# Designing a minibinder against a fibronectin type-III domain

The surface this binder covers is mostly β-sheet, with exposed isoleucines and threonines in the middle and glutamates and phenylalanines in the surrounding loops. It belongs to a fibronectin type-III domain-containing protein from Bugula neritina. All structures and binding changes described here are a computational model's predictions, not observations.

Target sequence: MHSFSYAPNSPDGLTVHTRTSTSVTISWSPVVYTDKIYSIQQYQVTCITTNNTFNDSVTVNSVSYYNTPDSSTTSLTIESLYSQVEYICTVKALLSKNEFGESSREVVSGLSL

Starting binder, 77 residues: SAVLARARRRLRALLRQMLRRMLQFVNQQQRQQQQQQQQDQRRGAQLSEETRRAFREILRDFRRQARAVLAAAAAQQ

Predicted structure:
Amino acid sequence: MHSFSYAPNSPDGLTVHTRTSTSVTISWSPVVYTDKIYSIQQYQVTCITTNNTFNDSVTVNSVSYYNTPDSSTTSLTIESLYSQVEYICTVKALLSKNEFGESSREVVSGLSL
Amino acid sequence: SAVLARARRRLRALLRQMLRRMLQFVNQQQRQQQQQQQQDQRRGAQLSEETRRAFREILRDFRRQARAVLAAAAAQQ
Repeated sequence: MHSFSYAPNSPDGLTVHTRTSTSVTISWSPVVYTDKIYSIQQYQVTCITTNNTFNDSVTVNSVSYYNTPDSSTTSLTIESLYSQVEYICTVKALLSKNEFGESSREVVSGLSL
Repeated sequence: SAVLARARRRLRALLRQMLRRMLQFVNQQQRQQQQQQQQDQRRGAQLSEETRRAFREILRDFRRQARAVLAAAAAQQ
């Protein structure tokens, strides 16, 4: 097992560009990372919400992961969202050899009707 | 109406706090699962139960606070 000598910075510059009734578009700044063993392969957006947050029947289970196709992609449009709930998301770099960097600060999707 | 608007704003803030706590826990668990994949997979059920327990506690805190906000709004009518 090899550990990297310097972990990549967490992504920053997270911005929510649009929130529609079924989608949100999130972008972030590319992470600059140079290492001899590991390289950034892609980014992963992790989002959470609940199914129903104001009723006694609330179940907590809506954690979703969305991967970019490559490391040059720094924006994602996440589809099939519920229209009346906020999503909170973070982004992290995924590295080679199944390693990953630290998660970004959270961003809030906002509400849509 | 002003009372209801303030209550809705407070509830939305509480909901965001709850979701942030849950997301932070999920991200921490992902790190722990990465480390555990090198050692032992027998703890899969424990990890699921640990997540469920954490979410129940966080949800319980949210419900308590939300009920207090709603009770205060009702008393102002």

The binder's first helix lays Leu19, Met22 and Leu23 against target Ile48, and Arg12 and Arg16 form salt bridges with target Glu86. A loop and short strand lead to a second helix. Each design is compared with the parent sequence, the best one so far. Residues belong to the binder unless marked as the target's.

## Q37R

Bottom line on Q37R: poorer predicted binding. Gln37, in the loop, has no steady target contact. With arginine there, the model cannot place the binder reliably, so contacts offer no explanation.

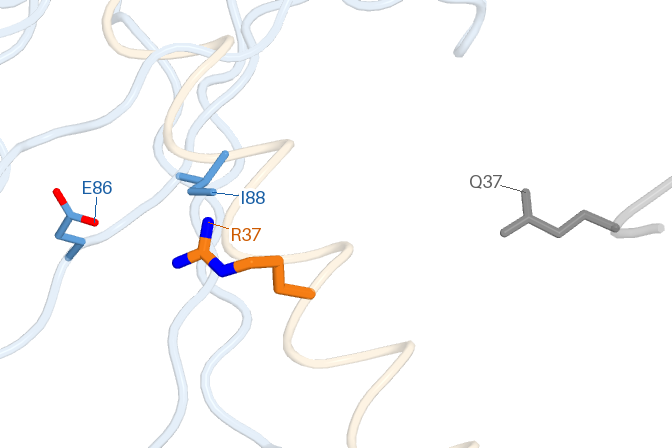
Q37R overlaid on the parent's pose, with target Glu86 and Ile88; in close-ups the old side chain is gray, the new one orange and target residues blue. Dashes in these pictures mark polar contacts in a single prediction; the text goes by what most predictions agree on, which may be fewer bonds.

## Q36P

Computed against the parent sequence, Q36P is positive for binding. Gln36 has no lasting contact, whereas proline rests on target Asn98 and Phe100. Its ring suits an aromatic neighbor and may also stiffen the loop. The swap is kept.

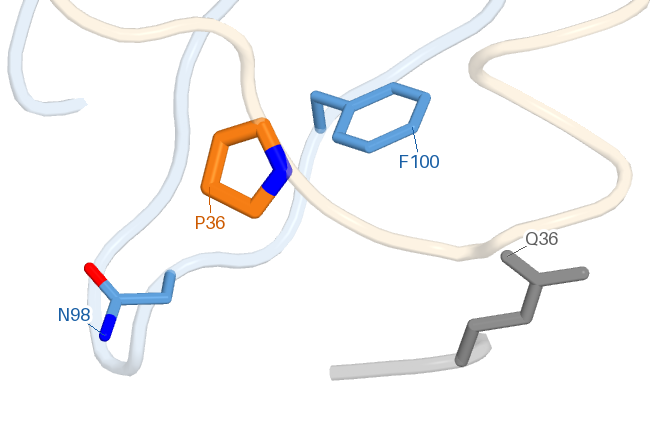
Q36P with target Asn98 and Phe100, the old binder overlaid on the new pose.

## D40Q

After D40Q, predicted affinity is about the same. Asp40, in the strand, makes no steady contact. Glutamine only grazes target Tyr65, while Gln41 comes to rest on target Ser64. The parent stays.

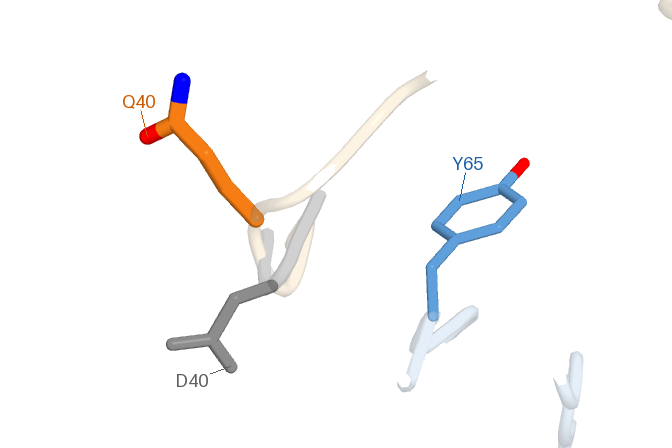
D40Q with target Tyr65.

## Q30D + D40Q + Q41H

If Q30D + D40Q + Q41H is introduced, the predicted verdict is improvement. Position 30, in the first helix, trades target Lys92 and Phe100 for a hydrogen bond to target Tyr65. His41 hydrogen-bonds to target Ser64 and lies against target Tyr66.

Gln40 and Arg42 now pair backbone to backbone with target Tyr65 and Val63, effectively extending the target's sheet. That plausibly explains the gain, though no single swap can be credited. All three are kept.

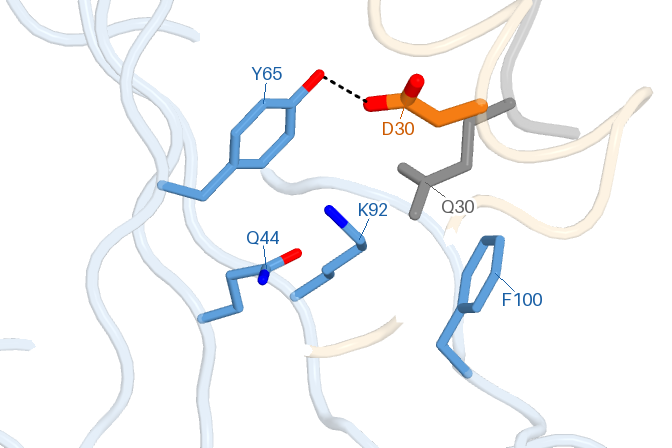
Q30D with target Gln44, Tyr65, Lys92 and Phe100.

## R31H + L59P

Bottom line on R31H + L59P: predicted binding is essentially unaffected. His31 retains contact with target Phe100 but loses arginine's salt bridge to target Glu102, which therefore seems dispensable. In the second helix, Pro59 brushes target Asn61, where leucine had no steady partner.

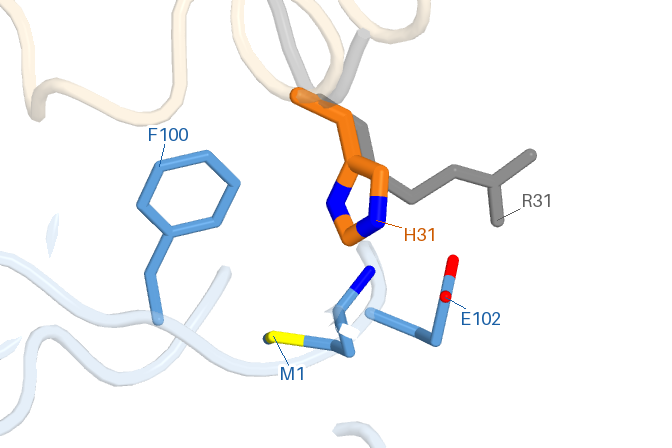
R31H with target Phe100 and Glu102.

## R63Y

Computed against the parent, R63Y is flat for binding. Arg63, in the second helix, leans on target Asp56. Tyrosine instead lies against target Val58 and hydrogen-bonds to its backbone, apparently an even exchange.

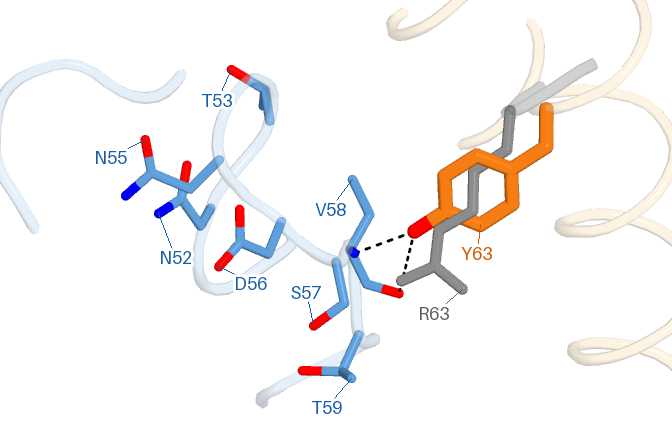
R63Y with target Asp56 and Val58.

## V26F

After V26F, predicted affinity is lower. Val26, in the first helix, sits on target Val63. Phenylalanine also reaches target Thr46, but Gln40 loses its backbone bond to target Tyr65, and His41 its bond to target Ser64. The bulky ring probably displaces the binder's strand.

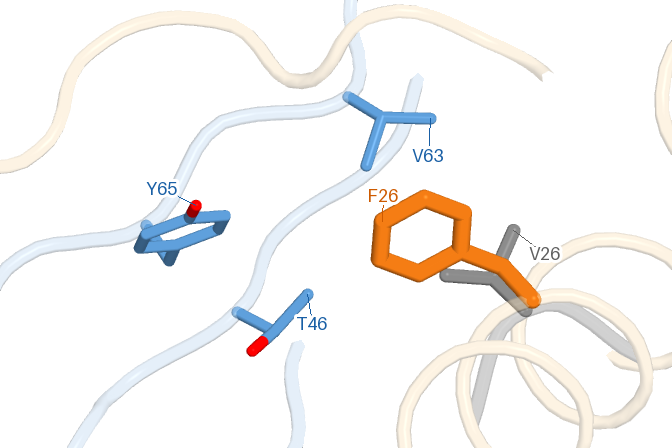
V26F with target Thr46, Val63 and Tyr65.

## L11F + R12K + R63E

With L11F + R12K + R63E, the model expects no real change in binding. Phe11 meets target Phe54 just as leucine did. Lys12 has a weaker hold than arginine on target Glu86, and Glu63 leaves target Asp56 to skim target Val58. These outlying positions seem tolerant.

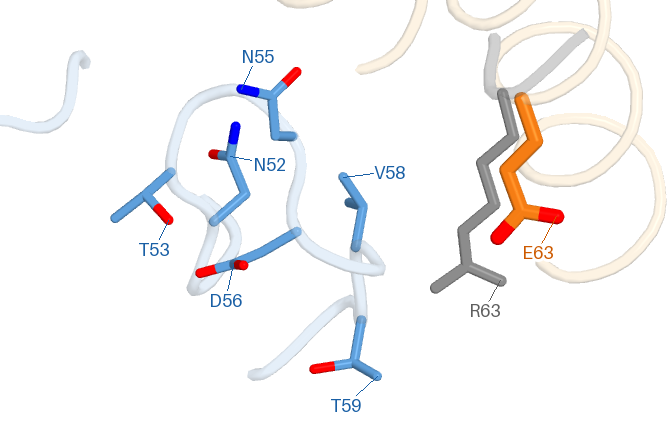
R63E with target Asp56 and Val58.

## L23W + Q34F

Bottom line on L23W + Q34F: far poorer predicted binding. Leu23 nestles among target Thr46, Ile48, Ile88, Cys89 and Thr90, while Gln34 only skims the target loop around Phe100. The variant has no reliable placement. Tryptophan may overfill the central site, but its effect cannot be separated from that of Phe34.

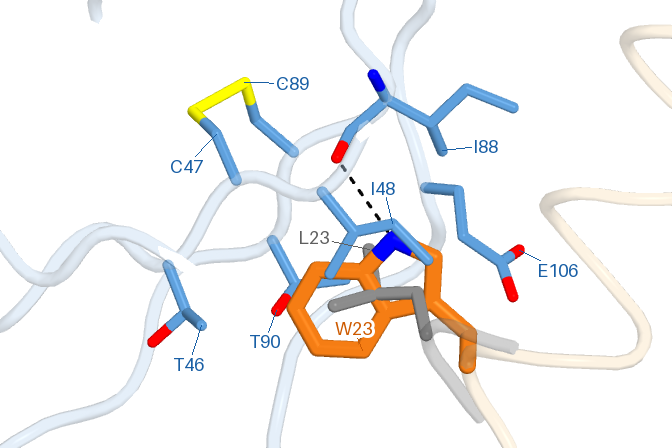
L23W with target Thr46, Ile48, Ile88, Cys89 and Thr90.

## R31E + R63F

Computed against the parent, R31E + R63F leaves binding level. Glu31 gives up the salt bridge to target Glu102 and hardly reaches target Phe100. Phe63 loses target Asp56 and finds no replacement. Even charge reversal at position 31 appears tolerable.

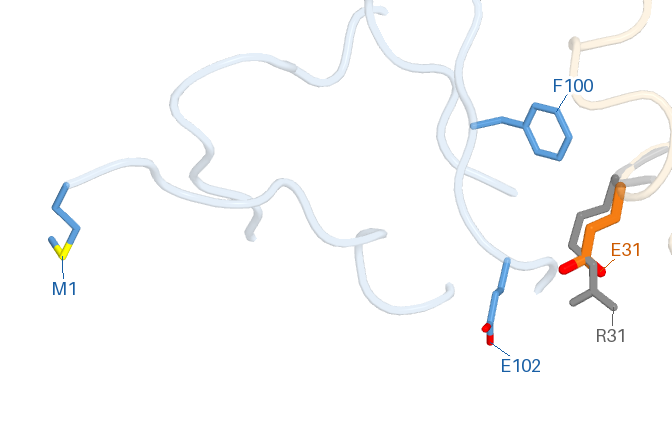
R31E with target Phe100 and Glu102.

## D30S + R31L + R43Q

After D30S + R31L + R43Q, predicted affinity is much lower. Ser30 loses the hydrogen bond to target Tyr65, Leu31 the salt bridge to target Glu102, and Gln43 the contacts with target Ser62 and Tyr82. Gln40's backbone pairing also goes. Since earlier designs tolerate losing Arg31's salt bridge, a loosened strand is the likelier cause.

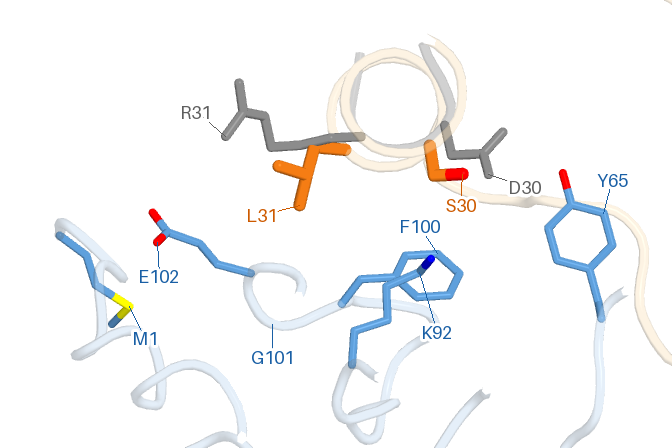
R31L and D30S with target Tyr65, Lys92, Phe100 and Glu102.

## H41Y

If H41Y is introduced, the predicted verdict is little change. Histidine engages target Ser64 and Tyr66, while tyrosine only brushes target Tyr65. The strand's backbone bonds survive, suggesting that they matter more than this side chain.

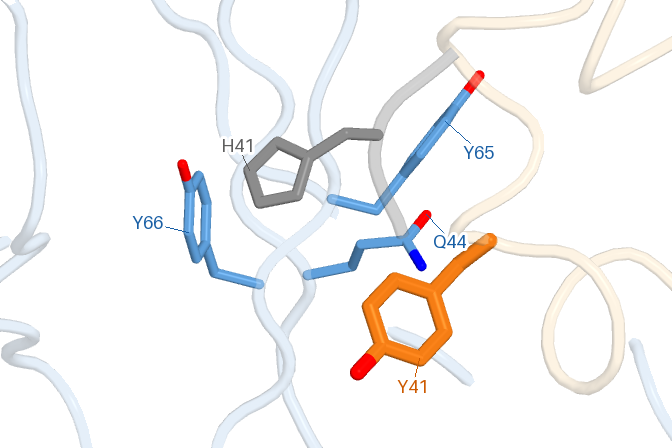
H41Y with target Gln44, Tyr65 and Tyr66, the old binder overlaid on the new pose.

## R20W + L47S + R63T

Bottom line on R20W + L47S + R63T: poorer predicted binding. In the first helix, position 20 leaves target Glu106 for target Ile88 and Val107. Ser47, in a loop, loses leucine's contact with target Val63, and Thr63 has no steady partner. The binder shifts, and Gln24's hydrogen bond to target Glu106 breaks. Any of the swaps could contribute.

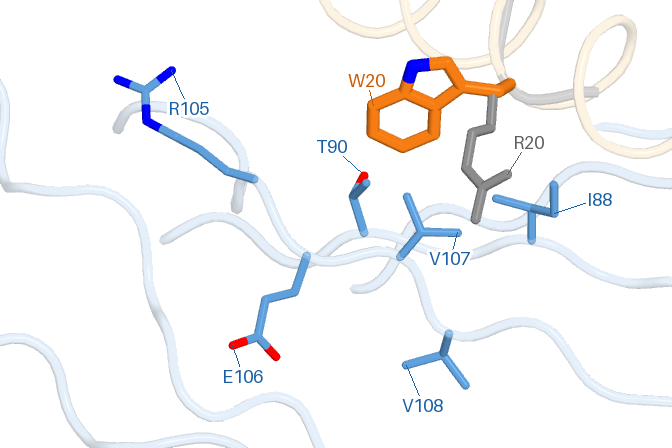
R20W with target Ile88, Glu106 and Val107.

## L15R + R63N

Computed against the parent, L15R + R63N is positive for binding. Leu15, in the first helix, scarcely reaches target Thr50. Arginine hydrogen-bonds to target Thr49 and the backbones of target Thr50 and Glu86, as suits a long donor at a polar rim. Asn63 exchanges target Asp56 for a hydrogen bond to target Asn52. Either may help, and both are kept.

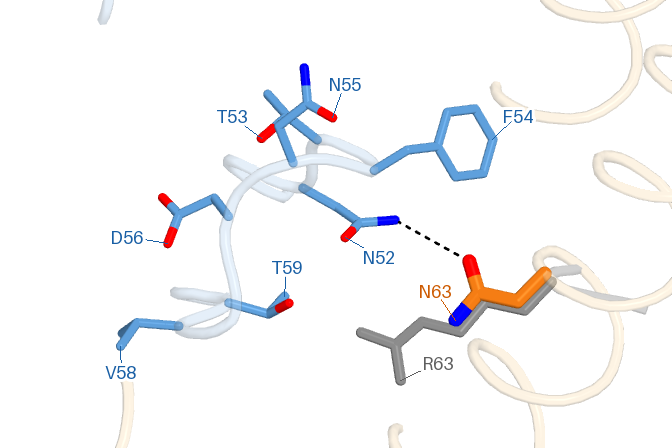
R63N with target Asn52, Phe54 and Asp56.

## M22V + P36Q

After M22V + P36Q, predicted affinity is much lower. Val22 still meets target Ile48, as methionine did, but Gln36 loses proline's hold on target Asn98 and Phe100. The binder moves, and Gln40 unpairs from target Tyr65. This fits proline's earlier benefit, although the shorter Val22 may share the blame.

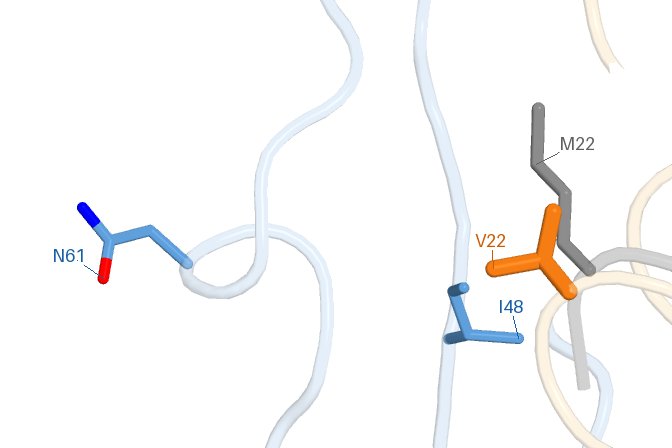
M22V with target Ile48 and Asn61.

## V26L

With V26L, the predicted verdict is impaired binding. Valine touches target Ile48 and Val63, but leucine keeps only the latter. Nearby, Leu23 comes away from target Cys89 and Thr90, and Gln24 from target Glu106. As with phenylalanine, extra bulk seems to disturb neighboring contacts.

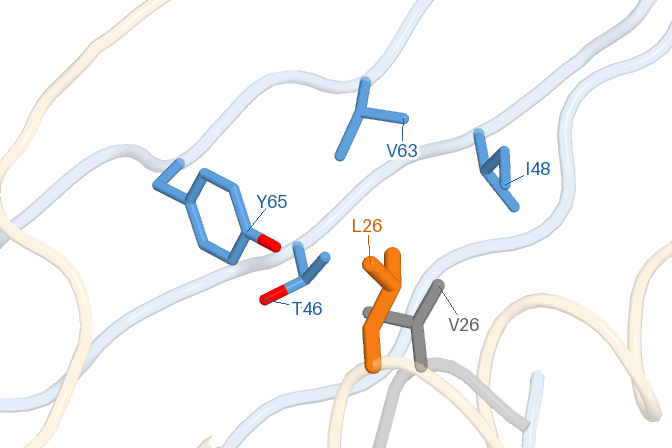
V26L with target Ile48 and Val63.

## R12K + R20F

Bottom line on R12K + R20F: weaker predicted binding. Lys12 loses the salt bridge to target Glu86. Phe20 leaves target Glu106 and only grazes target Ile88, and Gln24's bond to target Glu106 breaks again. R12K appeared in a neutral design earlier, so suspicion falls on the aromatic ring, a poor partner for glutamate.

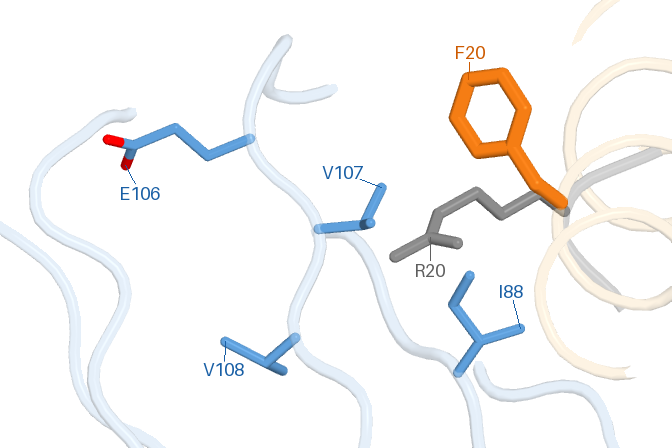
R20F with target Ile88 and Glu106.

## A66R

Computed against the parent, A66R makes little difference to binding. Alanine and arginine both rest on target Phe54 from the second helix, so the extra length and charge apparently add little.

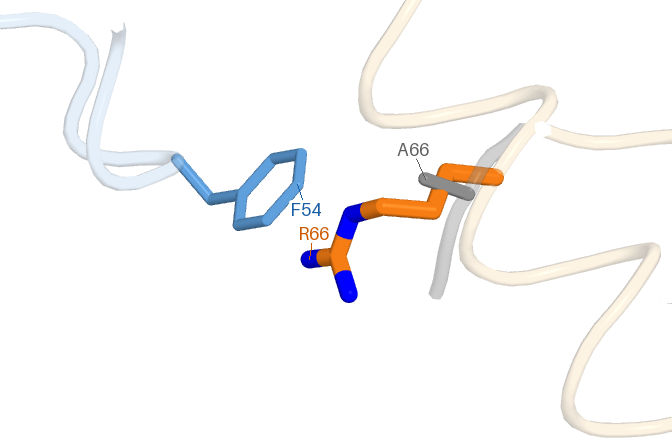
A66R with target Phe54.

## L23I + Q37R

After L23I + Q37R, predicted affinity is higher. Ile23 keeps leucine's contacts with target Ile48, Ile88, Cys89 and Thr90, and trades target Thr46 for Glu106. Arg37, like glutamine in this parent, lies on target Tyr65 and makes a backbone hydrogen bond to target Gln44. Arg15 loses some of its bonds, so contacts do not clearly explain the gain.

Q37R alone was unfavorable in the starting binder, where position 37 had no steady contact, so context may matter. Both swaps are kept.

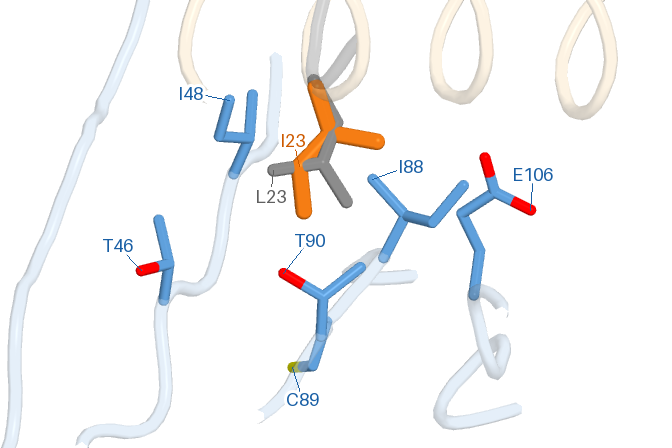
L23I with target Thr46, Ile48, Ile88, Cys89, Thr90 and Glu106.

## The resulting binder

The best design carries L15R + L23I + Q30D + Q36P + Q37R + D40Q + Q41H + R63N. It is predicted to bind far better than the start, with a confidently modelled interface.

Its sequence: SAVLARARRRLRALRRQMLRRMIQFVNQQDRQQQQPRQQQHRRGAQLSEETRRAFREILRDFNRQARAVLAAAAAQQ

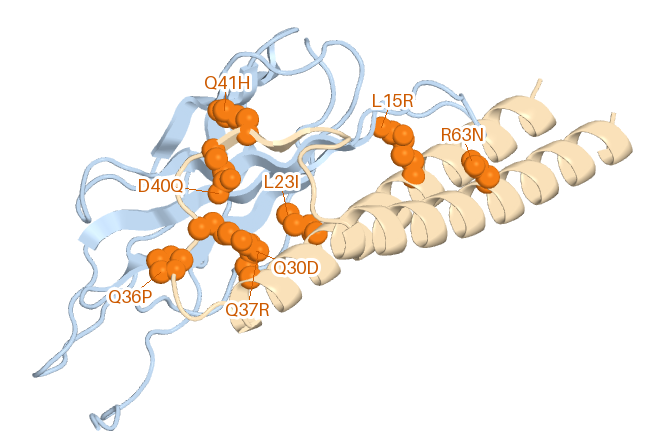
The final complex, with the target pale blue, the binder pale orange and side chains that differ from the start as orange spheres.

## What this target wants

The predictions favor an aliphatic center over target Ile48, Val63 and Ile88, formed by Leu19, Met22, isoleucine or leucine at 23, and a compact valine at 26. Around it they favor polar partners: Arg20 and Gln24 for target Glu106, and probably Arg15 near target Thr50.

They also favor proline at 36 against target Phe100, and a strand at 40 to 42 paired with the target's backbone at Val63 and Tyr65, with Asp30 bonding to that tyrosine. Positions 31, 41, 63 and 66 accept some variety.

The modelled results argue against larger side chains at 26 and against changes that unseat the strand. Less certainly, since these swaps came with others, they disfavor tryptophan at 23 and aromatics at 20.